Q: Which surface of the phage protein Gp37/Gp68 does this minibinder cover?

Target sequence: MENSKIEWTHHTFNSWIGCAHNSPGCLNCYAEAMMDKRYHRVKWGKDGTRSRTSESYWKQPHKWNRKAAERGVTETVFCASLADVFEDRDDLINWRLDLFDEVIEKTPNLIWLLLTKRVDVAAKFLQFRQVPSQVWLGQSICTQRESDVVIPKLAKLQKKVGGIFLSCEPLLEPLDLSALPANWCITGGESGPSARPCDVTWIRSIRDQCKSAEIPVFIKQLGSKPVGVPKLRSAKGGDAEEWPQDLRVREFPVFG

Starting binder: MLEELAKEIEKMNPDEPEENRKEIIRLGKEKGFSDEDIKKLLRVMVLYFFSGEPAEKALKRYL

Predicted starting complex, target first:
């Protein structure tokens, strides 16, 4: 999608649509609600379907790259909001190779923020090749158990990619990120009518850990069920003007 | 030609990605492959290491 509505990125790109749950954070997944349950475009799940996006859509990143080059800037692309680039399915391998070989490698003026819940698959795929410096790898972390498993694995990849980011959203409990092997952290509460509670002290803890490690933090939203703040008007708690002042932190790293 | 090339790819050390890339480029130029076809060789190497698909089978599909 050109000119995404996500506050922390310039663009969103979905090379295909469809995914499976593999984390407690997947319970109330917006992408599943929209693409499977509302629009019936794919069947969500391990044994479901995956739909490659159109050939004309796959040309959009090259347009973004040319415009960024003409302006002398670098722009960011979130990949992916409706899928996981590193989902471990045989039918995705060639689409992933097309994404890397025909799009990412040919768009050096775009920083590719590849968010995954499958760091092991990402590590295996990236191990066997040079990785362009425009590739940033991110992992979703919603619980302490996920943090304990994922953080050491990301630490091993710090020198393989251009950057590491953490998506600590939706926060389902307090997190201790330990050594924090990242260049950027994004955090927030769960959105939607079935959102689980997010205590704002969990968000403050992430902010404080990032400050101590000198890593920029982006507080995206307090969620639809924030605890420890007065009732918010914004449905997902994404209007920072309603937050306590100390939570109004939206920092960006230096991209490439 | 493809069988010989596949054997060369399958002998490469998966823990040496930069050296493997250089060698595939050298082999491809030596055998007269275009720059675009050399990219297909690099893709076949990644596919072999990642999935185990025999390199000769993948080369026949891409070339």
């Amino acid at each position: 999608m050109e000119n995404s509505k996500i506050e922390w990125t310039h663009h969103t790109f979905n090379s295909w649509i469809g995914c499976a749950h593999n984390s407690p954070g997947c319970l109330n997944c917006y992408a599943e609600a929209m693409m499977d349950k509302r629009y019936h475009r794919v069947k969500w799940g391990k044994d479901g379907t995956r739909s490659r996006t159109s050939e004309s859509y796959w040309k959009q990143p090259h347009k973004w790259n040319r415009k960024a080059a003409e302006r002398g800037v670098t722009e960011t692309v979130f990949c992916a909001s409706l899928a996981d680039v590193f989902e471990d399915r045989d039918d995705l391998i060639n689409w992933r190779l097309d994404l890397f070989d025909e799009v990412i490698e040919k768009t050096p003026n775009l920083i590719w923020l590849l968010l995954t819940k499958r760091v092991d698959v990402a590590a295996k795929f990236l191990q066997f090749r040079q990785v362009p410096s425009q590739v940033w790898l991110g992992q979703s972390i919603c619980t302490q158990r996920e943090s304990d498993v994922v953080i050491p694995k990301l630490a091993k990849l710090q020198k393989k990619v251009g950057g590491i980011f953490l998506s600590c959203e939706p926060l389902l409990e307090p997190l201790d990120l330990s050594a924090l092997p990242a260049n950027w952290c994004i955090t927030g509460g769960e959105s939607g009518p079935s959102a689980r509670p997010c205590d704002v002290t969990w968000i403050r803890s992430i902010r404080d850990q990032c400050k101590s490690a000198e890593i920029p933090v982006f507080i995206k939203q307090l969620g639809s069920k924030p605890v420890g703040v007065p009732k918010l008007r914004s449905a997902k708690g994404g209007d920072a003007e309603e937050w306590p002042q100390d939570l109004r932190v939206r920092e960006f790293p230096v991209f490439g | 030609m493809l069988e010989e090339l596949a054997k060369e790819i399958e002998k490469m050390n998966p823990d040496e990605p930069e050296e493997n890339r250089k060698e595939i480029i050298r082999l491809g130029k030596e055998k007269g492959f275009s720059d675009e076809d050399i990219k297909k060789l690099l893709r076949v190497m990644v596919l072999y290491f990642f999935s185990g698909e025999p390199a000769e089978k993948a080369l026949k599909r891409y070339l």

A: It covers a mostly helical patch, with hydrophobic Ile93, Leu97, Phe125 and Phe128 alongside polar Asn94 and acidic Asp98. All structures and outcomes here come from computation, with no affinity measured.

Q: What does Pro17Gly, in binder helix 2, do in the first round?

A: Predicted affinity is much higher, and this becomes the baseline. Proline rests against target Phe128 and Arg129, whereas glycine makes a backbone hydrogen bond to target Gln127. Binder Glu18 also bonds to Gln127, and binder Leu47 reaches target Ile93 and Asn94. Removing the rigid ring probably frees the backbone to settle against the target.

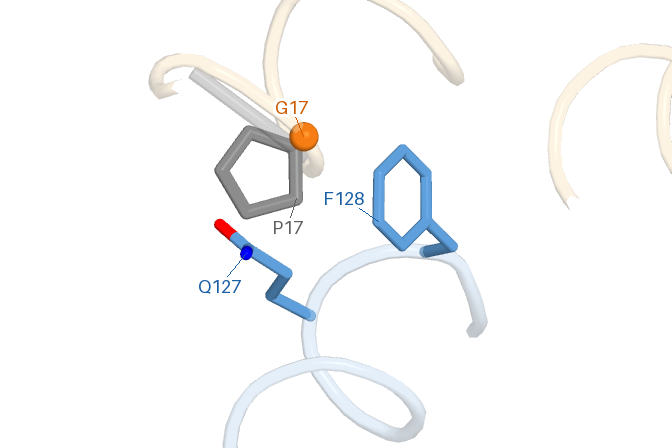
Pro17Gly near target Gln127 and Phe128, with the old binder laid onto the new pose, the old side chain gray, the new residue orange and target residues blue. The close-ups each come from a single predicted structure, whose polar contacts are dashed; a bond that most other predictions lack is treated as absent in the text.

Q: And Arg21Tyr+Ile25Thr+Leu47His?

A: Predicted binding is essentially unchanged, so the baseline stays. In helix 2, Tyr21 keeps arginine's contacts with target Phe128 and Arg129 and adds Gln130, while position 25 has no lasting contact either way. In helix 3, His47 meets target Ile93 and Asn94 as leucine does.

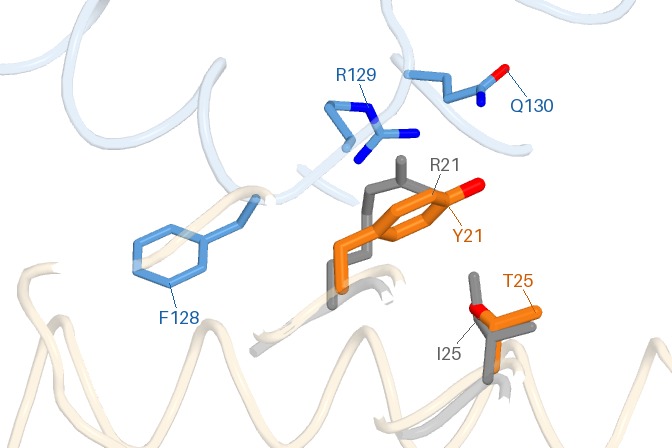
Arg21Tyr and Ile25Thr, with target Phe128, Arg129 and Gln130.

Q: How does Ile9Leu+Phe49Leu+Tyr62Phe fare?

A: Predicted binding is greatly reduced, and the variant cannot be placed reliably. In the baseline, binder Phe49 lies against target Phe128, Tyr62 in helix 4 hydrogen-bonds to target Asn94, and Ile9 is off the interface. Losing the ring at 49 or the hydroxyl at 62 could be responsible.

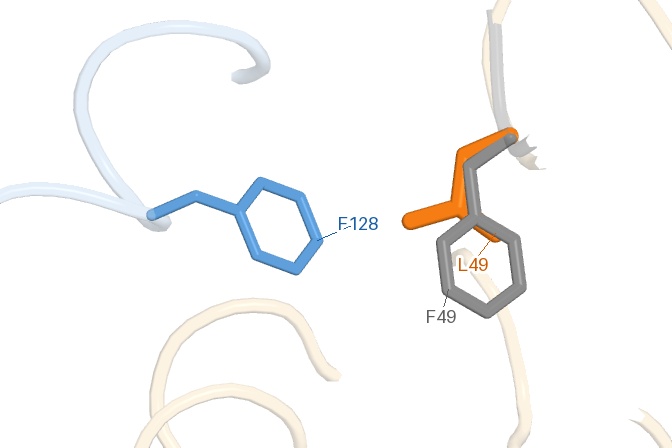
Phe49Leu beside target Phe128.

Q: What about Arg43Gln+Ser51Arg+Tyr62Gln?

A: This gives far lower predicted affinity and no dependable pose. Arg43, in binder helix 3, forms salt bridges with target Asp98 and Asp101, which neutral glutamine cannot do. However, binder Ser51 touches target Asp90 and binder Tyr62 bonds to target Asn94, so any of the replacements may contribute.

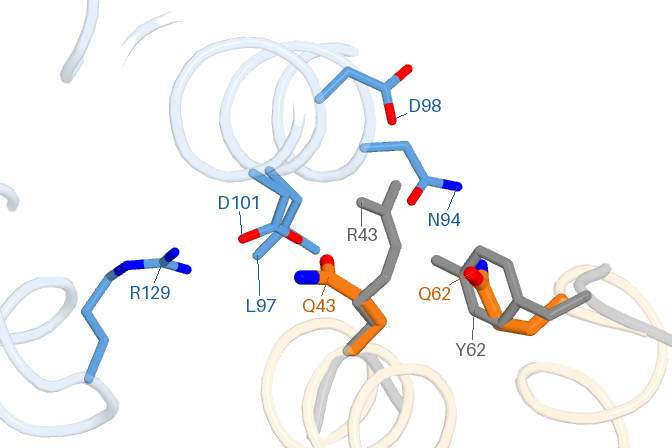
Arg43Gln and Tyr62Gln laid onto the earlier pose, with target Asn94, Leu97, Asp98 and Asp101.

Q: What comes of Lys39Arg+Phe50Met+Pro54Asp?

A: Predicted binding is sharply reduced. Arg39 loses lysine's contact with target Asp101, and Met50 keeps target Ile93, Lys124 and Phe125 but misses Phe128. Loop position 54 stays uninvolved, while binder Gly17 and Arg21 lose their contacts. No single replacement can be blamed.

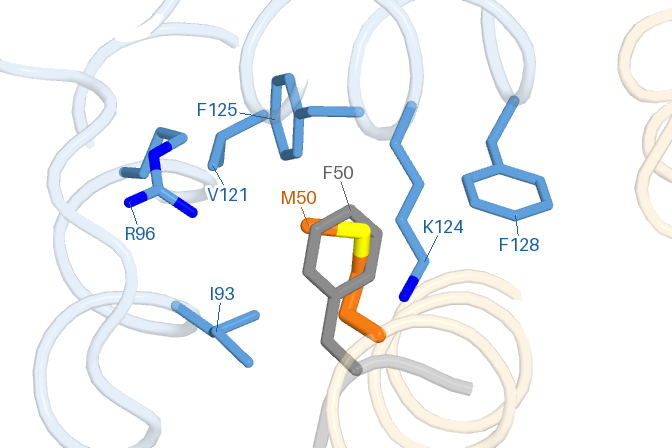
Phe50Met among target Ile93, Lys124, Phe125 and Phe128.

Q: And Gly17Tyr+Val46Trp+Tyr62His?

A: Predicted affinity is much lower, with the binder's placement uncertain. Binder Val46 nestles against target Leu97, Phe125 and Phe128, where tryptophan may be too bulky. The other replacements could disturb the hydrogen bonds to target Gln127 and Asn94.

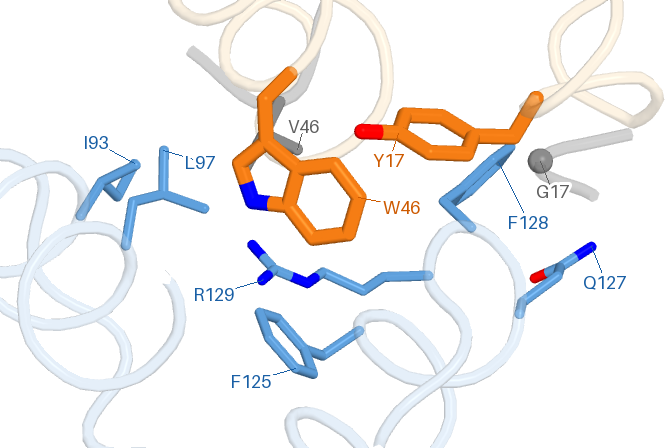
Val46Trp and Gly17Tyr, with target Leu97, Phe125, Gln127 and Phe128.

Q: What happens with Pro14Ser+Phe49Glu+Ser51His?

A: Predicted binding is strongly reduced. Ser14 loses proline's glancing contact with target Gln127 and Phe128. Glu49 keeps the backbone bond to target Lys124 but puts a charge beside Phe128, which may be costly. Although His51 gains a hydrogen bond to target Asp90, binder Arg43 and Leu47 let go of target Asn94, and binder Phe50 leaves Phe128.

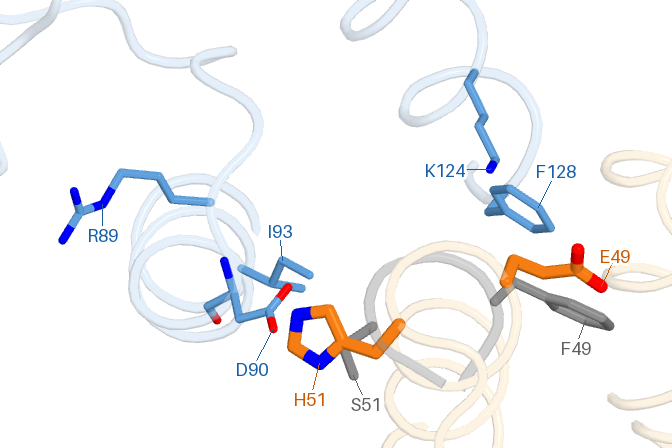
Phe49Glu and Ser51His, with target Asp90, Lys124 and Phe128.

Q: How about Lys39Arg+Leu47His+Ser51Gly, all in helix 3?

A: Predicted affinity is far lower. Arg39 again misses target Asp101, Gly51 only grazes target Asp90 and Ile93, and His47 keeps leucine's partners. The backbone bonds from binder Gly17 and Phe49 disappear too. Lys39Arg is suspect, having appeared in two poor rounds, but neither isolates it.

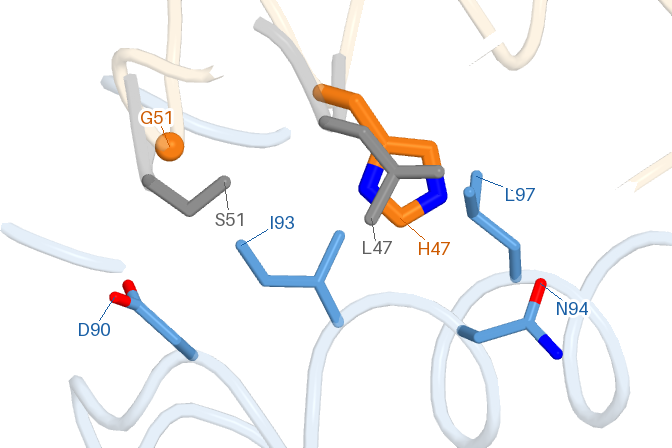
Leu47His and Ser51Gly, with target Asp90, Ile93 and Asn94.

Q: What does Arg43Ser do alone?

A: It greatly reduces predicted binding and leaves no reliable pose. Arginine hydrogen-bonds to target Asn94, lies along Leu97 and pairs with Asp98 and Asp101. Serine is short and neutral, so reach, charge or both appear to matter.

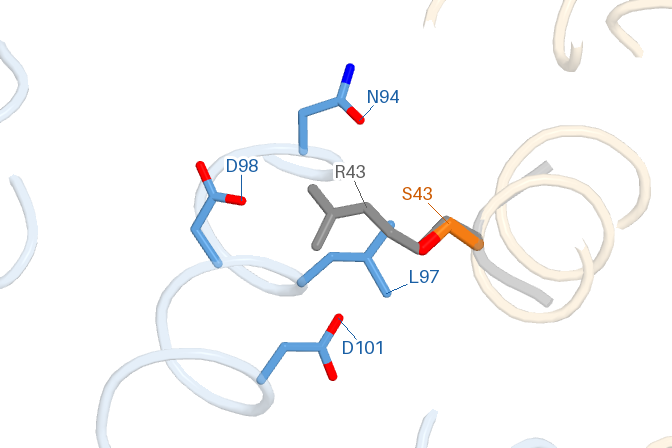
Arg43Ser, with target Asn94, Leu97, Asp98 and Asp101.

Q: How does Leu2Lys+Met45Lys+Leu47Tyr compare with the baseline?

A: Predicted binding is heavily reduced, and it is unclear where the variant sits. Binder Met45 touches target Phe128, a ring that may suit a charged lysine poorly. Tyrosine could crowd target Ile93 and Asn94, where Leu47 fits. Leu2, in helix 1, makes no lasting contact, so the interface does not explain any part it plays.

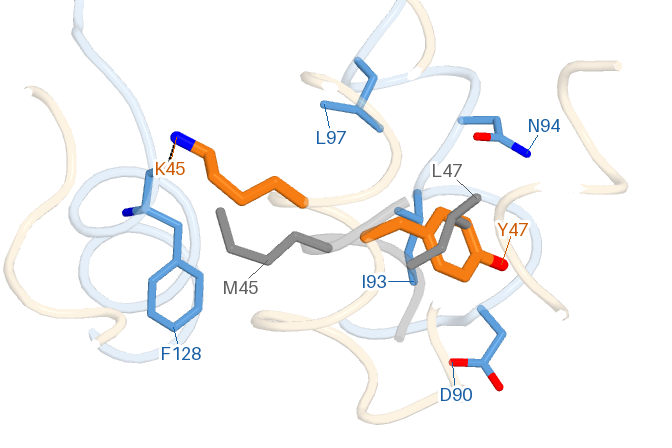
Leu47Tyr and Met45Lys, with target Ile93, Asn94 and Phe128.

Q: And Glu18Lys+Arg21Lys+Arg43Met?

A: Predicted affinity is much lower, and the pose is again uncertain. Methionine offers length without charge for the target's aspartates. Lys18 reverses a charge that pairs with target Lys160, and Lys21 changes the side chain facing target Phe128 and Arg129. Their effects cannot be separated.

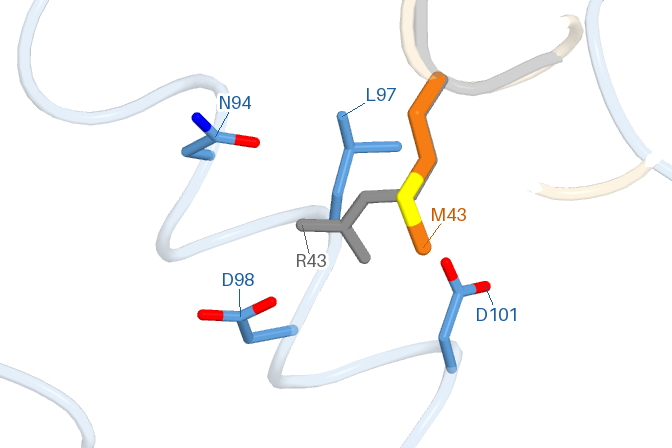
Arg43Met laid onto the earlier pose, with target Asn94, Leu97, Asp98 and Asp101.

Q: What about Arg21Tyr+Leu42His+Leu47His?

A: Predicted binding is improved, and all three enter the baseline. Leu42, in helix 3, has no stable partner on the target, but histidine hydrogen-bonds to the backbone of target Phe128. Tyr21 again adds target Gln130, and His47 stays on target Ile93. The second round shares those two replacements without a gain, which points to His42, although that round also carries Ile25Thr.

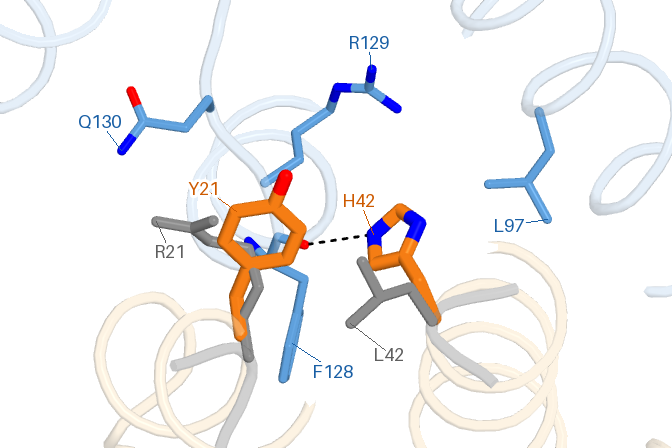
Arg21Tyr and Leu42His, with target Phe128, Arg129 and Gln130.

Q: What happens when Tyr21Arg restores the original residue?

A: Predicted affinity is lower, so tyrosine stays. Arginine still meets target Phe128 and Arg129 but loses Gln130. This isolates a contribution from Tyr21 in this baseline, perhaps because its broad ring covers more of the target's loop.

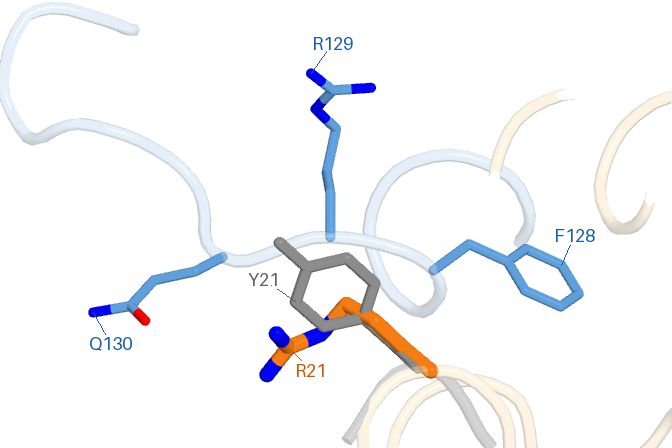
Tyr21Arg, with target Phe128, Arg129 and Gln130.

Q: And Val46Thr?

A: Predicted binding is about the same, and the baseline keeps valine. Threonine has a similar branched shape and touches the same target residues, Leu97 and Phe125. Size may matter more here than a purely hydrophobic surface.

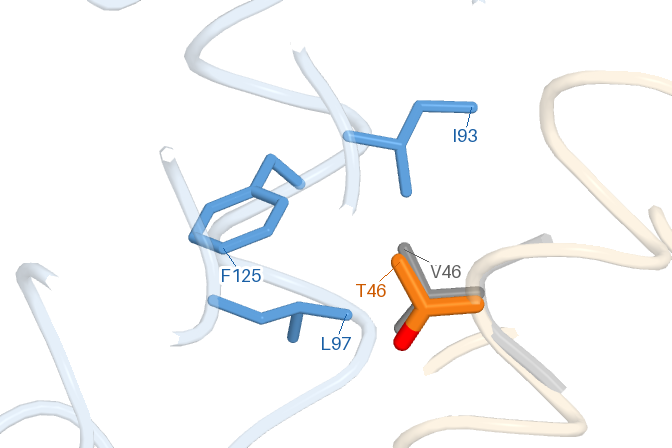
Val46Thr, with target Ile93, Leu97 and Phe125.

Q: How does Arg43Tyr fare?

A: It gives far lower predicted affinity. Tyrosine hydrogen-bonds to target Asp98 and the backbone of Leu97, and touches Asp101, but both salt bridges and the bond to Asn94 are gone. Since even a large polar side chain falls short, positive charge seems important at this acidic patch.

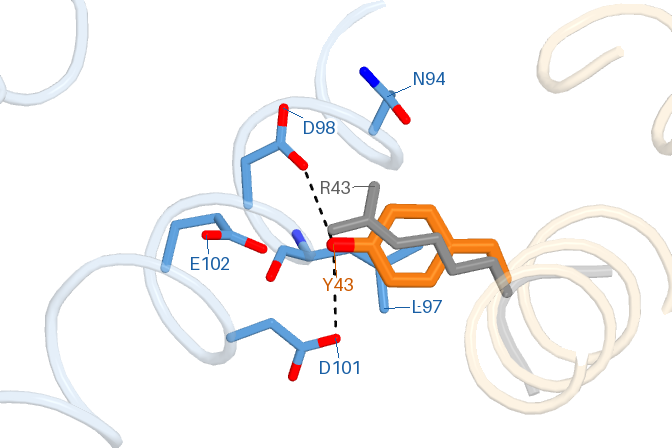
Arg43Tyr, with target Asn94, Leu97, Asp98 and Asp101.

Q: What does Phe50Met+Ala55Thr+Glu56Ala do?

A: Predicted affinity is higher, making this the new baseline. Met50 keeps target Ile93, Lys124 and Phe125 while giving up Phe128, and positions 55 and 56 in helix 4 stay off the interface. Binder His42 gains contact with target Arg129, and binder Arg43 lies closer against target Asp98. Flexible methionine may let helix 3 settle, but the contacts do not identify the cause. Phe50Met also appears in the poor fifth round, so the accompanying residues seem to matter.

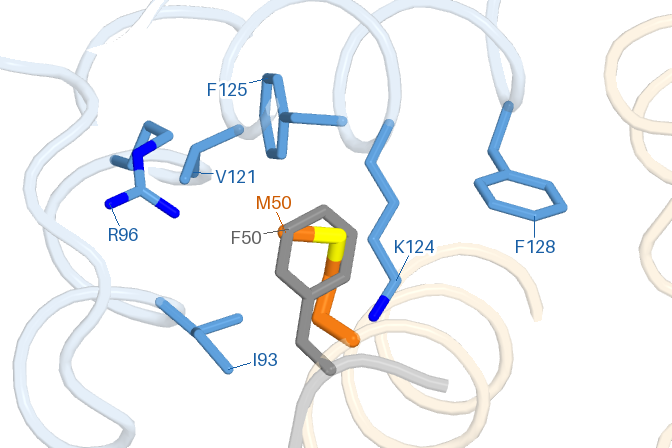
Phe50Met, with target Ile93, Lys124, Phe125 and Phe128.

Q: And Tyr21Ala+Phe49Leu+Ser51Tyr?

A: Predicted binding is reduced, and the baseline stands. Tyr51 reaches beyond serine's partner, target Asp90, to Asp88, Arg89 and Ile93. However, Ala21 loses target Arg129 and Gln130, and Leu49 loses the backbone bond to target Lys124. Those losses may outweigh the new contacts.

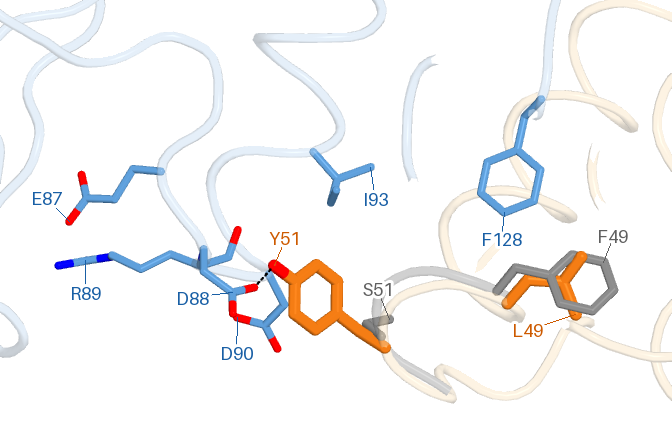
Ser51Tyr and Phe49Leu, with target Asp88, Arg89, Asp90, Ile93 and Phe128.

Q: Which design is best overall?

A: It carries Pro17Gly+Arg21Tyr+Leu42His+Leu47His+Phe50Met+Ala55Thr+Glu56Ala. Its predicted affinity is far higher than the starting binder's, and its interface is modelled with confidence.

Final binder: MLEELAKEIEKMNPDEGEENYKEIIRLGKEKGFSDEDIKKLHRVMVHYFMSGEPTAKALKRYL

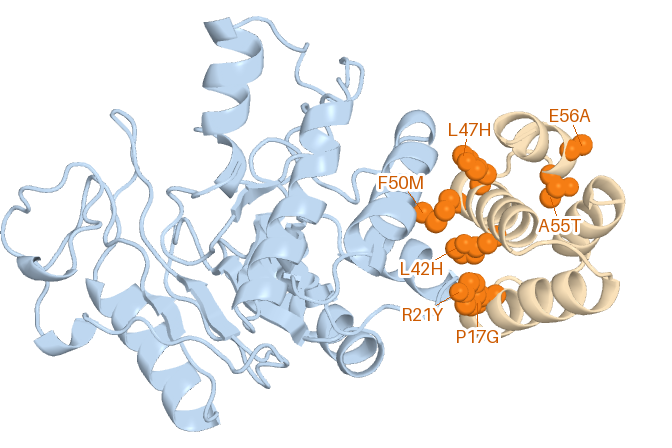
The final complex, with the target pale blue, the binder pale orange and side chains that differ from the start as orange spheres.

Q: What does this target want from a binder?

A: The predictions favor an interface built on binder helix 3, with Arg43 reaching target Asp98 and Asp101. For the hydrophobic patch, they favor a compact valine or threonine at binder position 46, alongside nonpolar Met45, Phe49 and Met50, though the evidence for those three comes from combined replacements. Along target Gln127 to Gln130, they favor binder Gly17 for backbone bonding, Tyr21 for coverage and probably His42 for its hydrogen bond.

They disfavor a neutral residue at binder position 43, and proline at 17. Less certainly, they argue against arginine at 39, a bulky residue at 46, charges at 45 or 49, and giving up the bond from binder Tyr62 to target Asn94.